# Mutating a nanobody against an archaeal DUF424 family protein

The target is a DUF424 family protein from Archaea: MSKQKEMYIKEHNLDSGLMVAVCDTELVGKCFVDGELKLEITEGFYKGEEVTEREVIASLKLATIANLVGKRAIKCAVDNNFIADANVIFVDGVPHAQMVKF

The starting nanobody, numbered sequentially along its chain: QVQLQESGGGLEQPGGSLRLSCATSGVTDGINNLGWYRQAPGKQRELVATFLFGTLIRYADFVEGRFTISRDNAKNTVYLQMNGLRPEDTAVYYCHAVVLNFPRRGSDDYWGQGTQVTVSS

Structure prediction before any mutation:
Amino acid sequence: MSKQKEMYIKEHNLDSGLMVAVCDTELVGKCFVDGELKLEITEGFYKGEEVTEREVIASLKLATIANLVGKRAIKCAVDNNFIADANVIFVDGVPHAQMVKF
Amino acid sequence: QVQLQESGGGLEQPGGSLRLSCATSGVTDGINNLGWYRQAPGKQRELVATFLFGTLIRYADFVEGRFTISRDNAKNTVYLQMNGLRPEDTAVYYCHAVVLNFPRRGSDDYWGQGTQVTVSS
Repeated sequence: MSKQKEMYIKEHNLDSGLMVAVCDTELVGKCFVDGELKLEITEGFYKGEEVTEREVIASLKLATIANLVGKRAIKCAVDNNFIADANVIFVDGVPHAQMVKF
Repeated sequence: QVQLQESGGGLEQPGGSLRLSCATSGVTDGINNLGWYRQAPGKQRELVATFLFGTLIRYADFVEGRFTISRDNAKNTVYLQMNGLRPEDTAVYYCHAVVLNFPRRGSDDYWGQGTQVTVSS
């Protein structure tokens, strides 16, 4: 479990619950295109607090919805059973997934 | 529970531009997909462009870089900027949302009433 702050987490409070956006820090501000898919890593949606993997796990336990981008964010979520590998989409080699708790 | 209202359609010349708007209202915080479909007379409704998972964008092949989807969350509005219009783009354009059914599993589709785009030949 990494103790370095290598990810951003940004909380978005919805009427239905907590939504968190988790992104590997180096991806912010970048745009990836893969055929008909486009993924823009905007600061407004993704750039929040710099966090450790442990902090990401704690936030994902509380979130109703999570939006995850990047190898570290996705690996963290898969390893801790928040999402399945089958739910991961790749855009120009960048992994992306949504977690939804019902 | 989600209402969608399109605007911005009209008549244009080939090579021209239009900007479509879709205002969303009601219970919008469960919107998973939000975007645009179109239907020409005698054809099936087809995807044009949509946001997936709130942030991922998918375009139909026929868009060929001519259209750009965008959103303004402060105004709860999604846009379709249409450039390089062709006669084959003539269709009714529909705003479309997929909303997750918390706390129950599943989702519902919502459609606007549509806005006509006509490109003269």

All structures here are modeled, so read each effect on binding as a prediction rather than a measurement.

## Step 1: Asp29→Tyr

Asp29→Tyr, in the binder's CDR1, is strongly disfavored by the calculation, and the starting design remains the incumbent. The aspartate lies against target Leu14, Asp15 and Ser16, hydrogen bonding to the backbone of the latter two. With tyrosine, the complex cannot be modeled reliably. The ring may be too bulky for this spot.

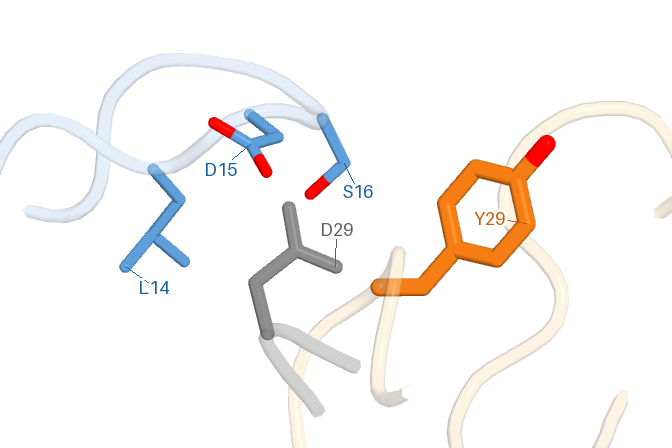
Asp29→Tyr overlaid on the earlier pose near target Leu14, Asp15 and Ser16, with the old side chain gray, the new one orange and target residues blue. Here and below, any dashes link polar atoms that lie close in one sampled model; the text counts only contacts that most of the models share.

## Step 2: Phe53→Ile/Leu56→Ser

The calculation heavily disfavors Phe53→Ile/Leu56→Ser in CDR2. In the incumbent, Phe53 rests on target Ile89 and Gln98, while Leu56 meets target Leu37, Leu39 and His96. The variant finds no dependable placement. Loss of hydrophobic surface is a likely cause, though the effects of the two mutations cannot be separated.

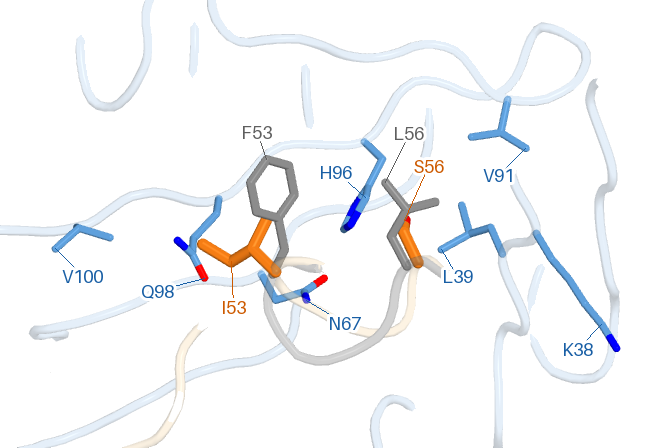
Phe53→Ile/Leu56→Ser superimposed on the earlier pose, with target Leu39, Asn67, His96 and Gln98.

## Step 3: Gly30→Asn/Gly54→Val

Gly30→Asn/Gly54→Val is strongly favored, and both mutations enter the incumbent. Neither glycine keeps a steady contact with the target. Now Asn30 in CDR1 hydrogen bonds to target Ser16, and Val54 in CDR2 leans on Phe45 in a target helix. Binder Thr55 also settles against target Tyr46, although binder Asp29 gives up some contact with target Asp15 and Ser16. Each new side chain seems to suit its partner, amide with hydroxyl and hydrocarbon with aromatic ring, but neither can be credited alone.

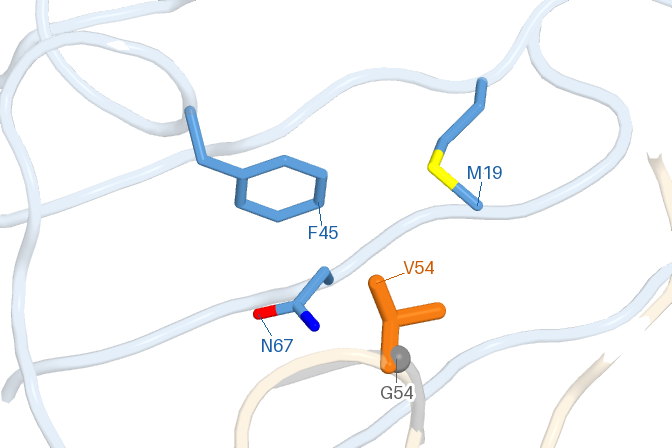
Gly54→Val beside target Met19, Phe45 and Asn67.

## Step 4: Leu100→Gln

Against the new incumbent, Leu100→Gln in CDR3 is disfavored by a wide margin. Leucine contacts target Val100, whereas glutamine lies against target Phe102. Distant contacts shift too: CDR2 gains interactions with target Leu39 and Glu40, but binder Asn32 loses its hydrogen bond to target Gln98, and binder Phe53 parts from target Asn67 and Ile89. A polar amide on this nonpolar patch may unsettle the whole fit.

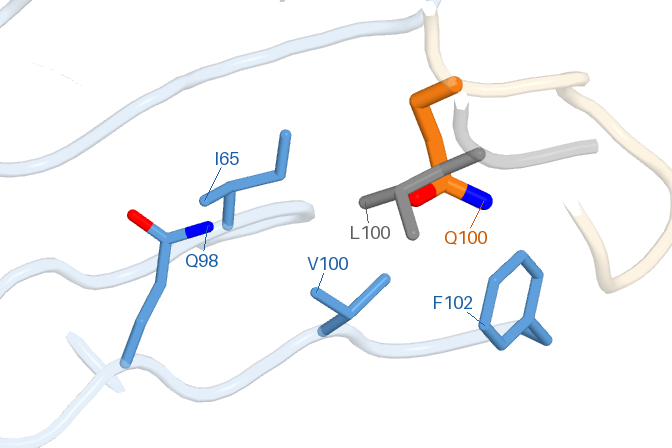
Leu100→Gln with target Ile65, Gln98, Val100 and Phe102.

## Step 5: Phe102→Met

The calculation disfavors Phe102→Met in the binder's CDR3, so phenylalanine stays. Its ring touches Ser16, Thr64 and Phe102 of the target; methionine keeps target Thr64 and otherwise turns to target Ile65 and Val100. Both side chains find partners, so the contacts alone do not explain the result. A rigid ring may cover this surface better than a flexible chain.

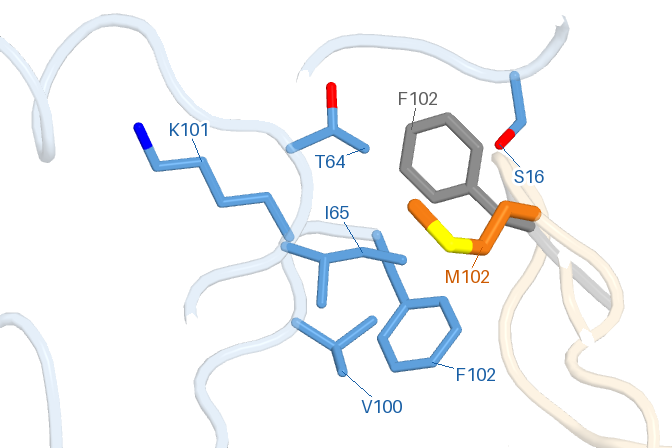
Binder Phe102→Met among target Ser16, Thr64, Ile65, Val100 and Phe102.

## Step 6: Pro103→Ser

Pro103→Ser, also in CDR3, is favored and is carried forward. Proline only grazes target Phe102, serine has no lasting target contact, and binder Thr55 loses its hydrogen bond to target Asn67. None of this accounts for the gain. Removing proline's backbone constraint might let the loop sit more comfortably.

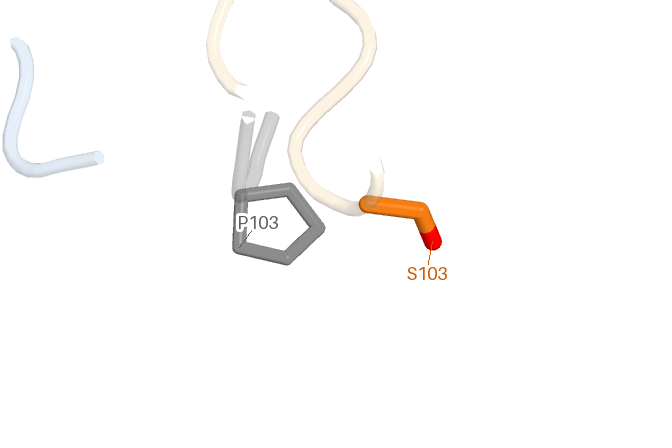
Pro103→Ser, with no target residue near enough to draw.

## Step 7: Asp29→Ser

Asp29→Ser is essentially neutral in the calculation, and the incumbent keeps aspartate. That residue contacts target Leu14 and hydrogen bonds to the backbone of target Asp15, at the price of bringing like charges together. Serine merely brushes both. Elsewhere, binder Thr55 regains its bond to target Asn67, and binder Arg105 bonds to the backbone of target Phe102. Gains and losses may cancel; compared with tyrosine, serine suggests that size matters more here than charge.

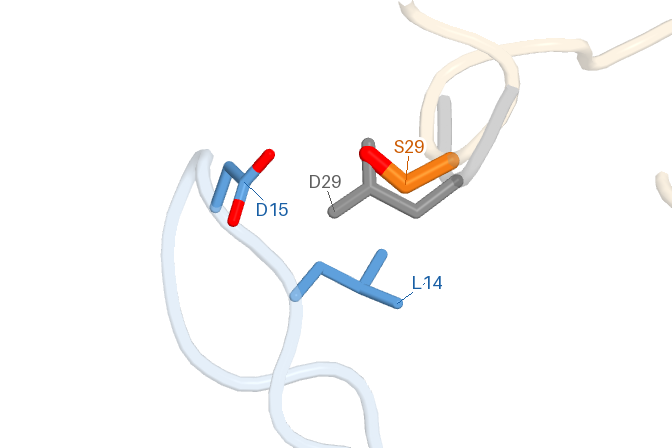
Asp29→Ser next to target Leu14 and Asp15.

## Step 8: Arg58→Tyr/Leu100→Asp

The pair Arg58→Tyr/Leu100→Asp is disfavored. In CDR2, tyrosine retains arginine's contact with target Leu37 and adds target Glu36. In CDR3, the incumbent's leucine covers target Ile65 and Val100, but aspartate scarcely reaches Ile65. CDR1 also rearranges, with Asn30 losing its bond to target Ser16. A carboxylate on a hydrophobic patch is a plausible liability, although the tyrosine's share is unknown.

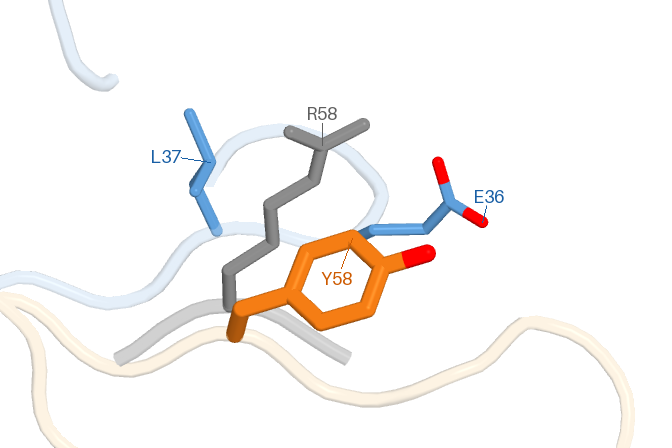
Arg58→Tyr alongside target Glu36 and Leu37.

## Step 9: Asn32→Ala/Leu56→Val

With Asn32→Ala/Leu56→Val, the design is sharply disfavored. Alanine cannot supply the CDR1 asparagine's hydrogen bond to target Gln98. The incumbent's Leu56 spans target Leu37, Leu39, Ile89 and His96, while the shorter valine reaches only Ile89 and His96. Binder Thr55 forms new bonds to target Glu40 and His96, but binder Phe53 lets go of target Asn67 and Ile89. Either truncation, or both, could be responsible.

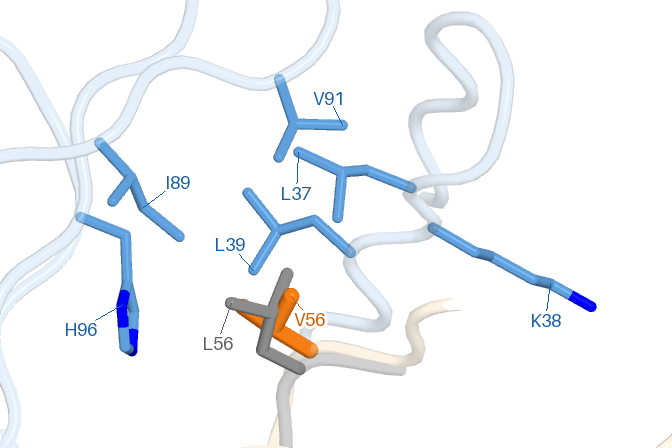
Leu56→Val amid target Leu37, Leu39, Ile89 and His96.

## Step 10: Leu100→Ile

The calculation is about indifferent to Leu100→Ile, and leucine is retained. Isoleucine stays on target Val100 while exchanging target Ile65 for target Phe102. Taken with the glutamine and aspartate variants, this suggests that nonpolar character matters more at this position than exact branching.

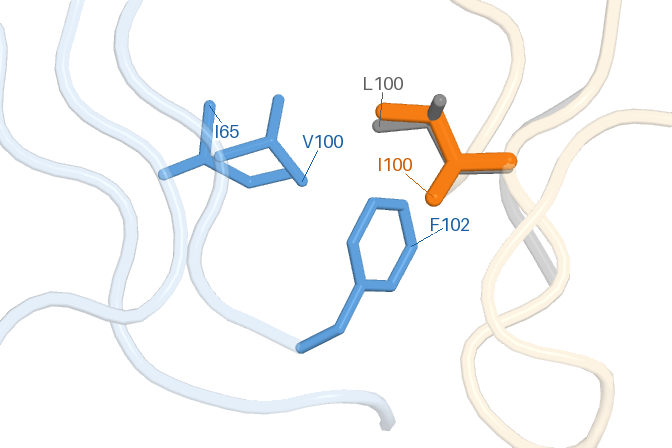
Leu100→Ile with target Ile65, Val100 and Phe102.

## Step 11: Leu56→Thr/Ile57→Asp

Leu56→Thr/Ile57→Asp is strongly disfavored. In the incumbent, Ile57 lies against Lys38 in a target strand and shares a backbone hydrogen bond with it, next to the hydrophobic contacts of binder Leu56. The variant docks differently, and neither new residue holds on to the target. Making this stretch of CDR2 polar probably removes the packing that supports the backbone pairing.

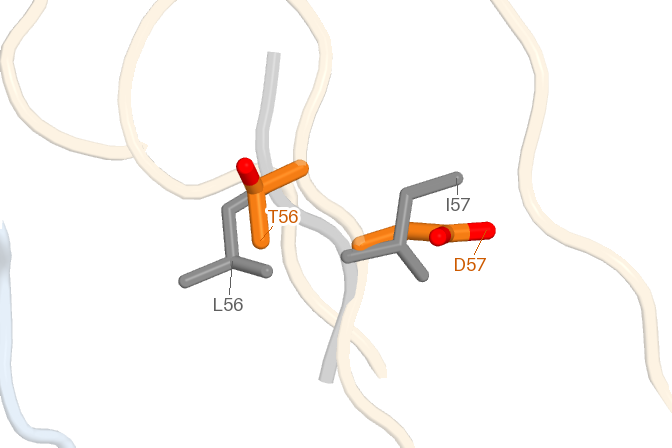
Leu56→Thr/Ile57→Asp, with the old binder overlaid on the new pose and no target residue near enough to draw.

## Step 12: Phe53→Leu/Phe102→Leu

The calculation disfavors Phe53→Leu/Phe102→Leu by a large margin. Binder Leu53 preserves the backbone hydrogen bond to target Asn67 but lacks the ring's contacts with target Ile89 and Gln98. The incumbent's Phe102 spreads across target Ser16, Thr64, Ile65, Val100 and Phe102, of which leucine retains only the last. Hydrophobicity alone seems insufficient at one or both sites, where a broad ring covers more surface.

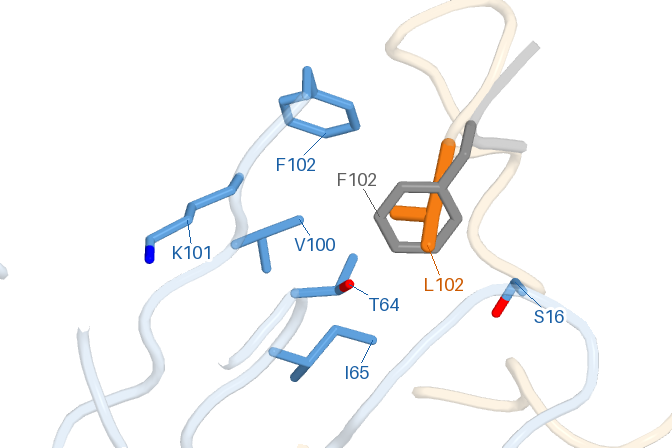
Binder Phe102→Leu near target Ser16, Thr64, Ile65, Val100 and Phe102.

## Step 13: Val54→Leu/Leu56→Arg

Val54→Leu/Leu56→Arg is heavily disfavored. The incumbent sets Val54 on target Phe45 and Leu56 among largely nonpolar strand residues, whereas the variant yields no trustworthy model of the complex. Burying arginine's charge there would probably be costly, and the larger side chain at position 54 may also contribute.

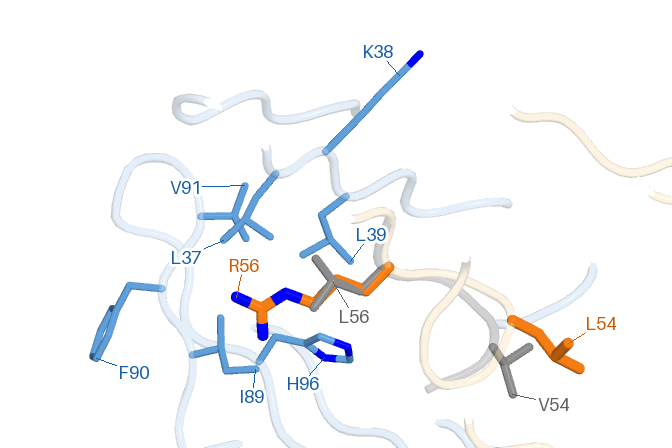
Val54→Leu/Leu56→Arg placed on the earlier pose, with target Leu37, Leu39, Ile89 and His96.

## Step 14: Val54→Pro/Thr55→Glu

The calculation strongly disfavors Val54→Pro/Thr55→Glu. Proline still touches target Phe45. Glutamate keeps threonine's packing against target Phe45 and Tyr46 and adds a backbone bond with target Glu40, but the hydrogen bond to Tyr46 disappears. Binder Phe53 loses its bond to target Asn67 and replaces binder Leu56 against target His96. Proline's rigidity, glutamate's length and charge, or both may push CDR2 out of position.

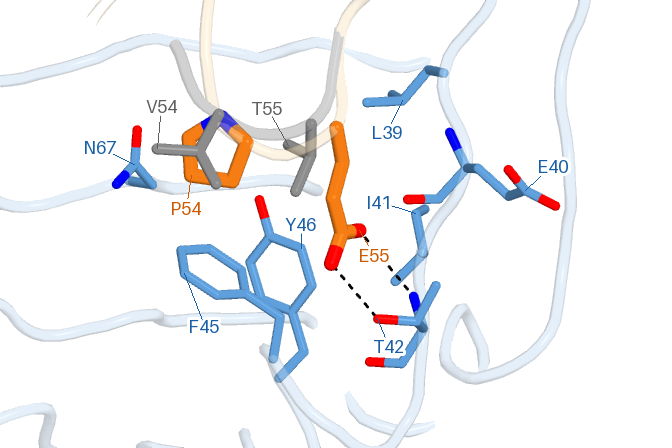
Val54→Pro/Thr55→Glu beside target Glu40, Phe45, Tyr46 and Asn67.

## Step 15: Leu56→Lys/Ile57→Thr

Relative to the incumbent, Leu56→Lys/Ile57→Thr is sharply disfavored. The original residues lie along target Leu37, Lys38 and Leu39; the variant's placement is too uncertain for contacts to be assigned. As in step 11, the likely difficulty is that charged and polar groups give up water for little return on this surface.

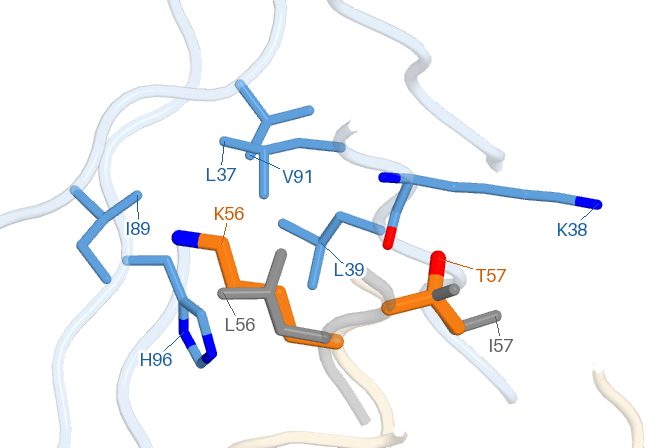
Leu56→Lys/Ile57→Thr superimposed on the earlier pose, with target Leu37, Lys38, Leu39 and His96.

## Step 16: Leu56→Ile/Arg105→Phe

Leu56→Ile/Arg105→Phe is disfavored by a wide margin. In CDR3, phenylalanine rests on target Phe102 just as arginine does. Isoleucine, however, keeps only target His96 and loses target Leu37, Leu39 and Ile89. Binder Phe53 and Thr55 also engage His96, and Thr55 pairs with the backbone of target Glu40. The contacts point toward a poor fit for β-branching at position 56, as with valine, though a cost from replacing arginine cannot be excluded.

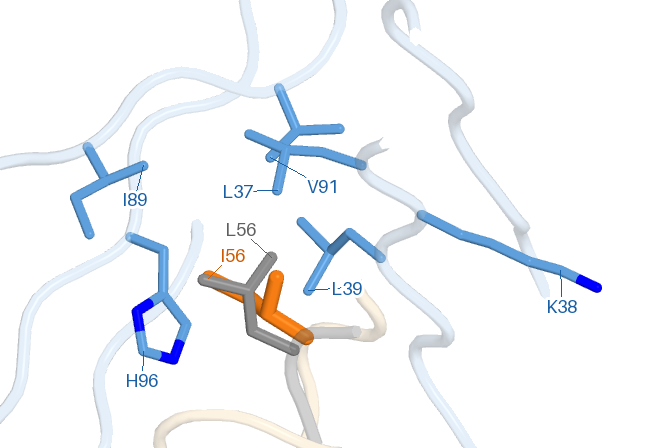
Leu56→Ile among target Leu37, Leu39, Ile89 and His96.

## The resulting design

The best design overall carries Gly30→Asn/Gly54→Val/Pro103→Ser and is strongly favored over the start by the calculation, with a confidently modeled interface.

Its sequence is: QVQLQESGGGLEQPGGSLRLSCATSGVTDNINNLGWYRQAPGKQRELVATFLFVTLIRYADFVEGRFTISRDNAKNTVYLQMNGLRPEDTAVYYCHAVVLNFSRRGSDDYWGQGTQVTVSS

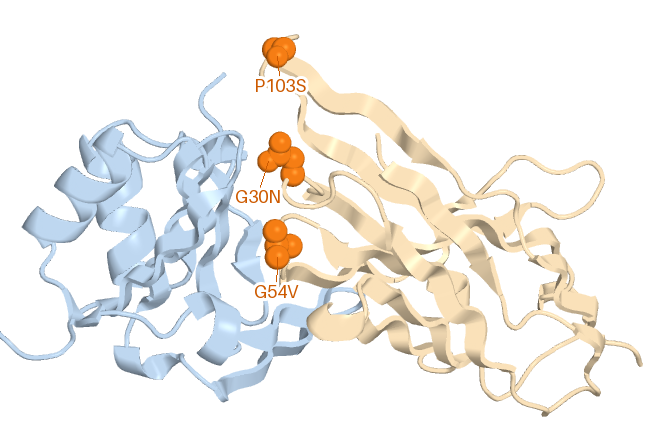
The whole complex, with the target pale blue, the binder pale orange and the side chains from Gly30→Asn/Gly54→Val/Pro103→Ser as orange spheres.

## What this target wants from a binder

The predictions favor an interface centered on CDR2. The backbones of binder Ile57 and Tyr59 pair with target Lys38 and Glu36, while binder Leu56 bridges target Leu37, Leu39, Ile89 and His96. Every replacement of that leucine is strongly disfavored, although each comes with a second mutation. Nearby, the favored combination is an aromatic ring at 53 against target Ile89 and Gln98, valine at 54 on target Phe45, and threonine at 55 bonding to target Tyr46.

In CDR3, the predictions favor leucine or isoleucine at 100 and phenylalanine at 102 to cover the patch around target Ile65, Val100 and Phe102, with serine preferred to proline at 103. CDR1 supplies polar contacts, from Asn30 to target Ser16 and from Asn32 to target Gln98, and accepts a small aspartate or serine at 29.

The calculation argues against tyrosine's bulk at binder position 29, polar or charged residues at 56, 57 and 100, and trading the binder's contacting phenylalanines for aliphatic side chains. Nor is a new hydrogen bond enough in itself: every variant that gains the backbone bond to target Glu40 also loses established contacts and is predicted to bind much less well.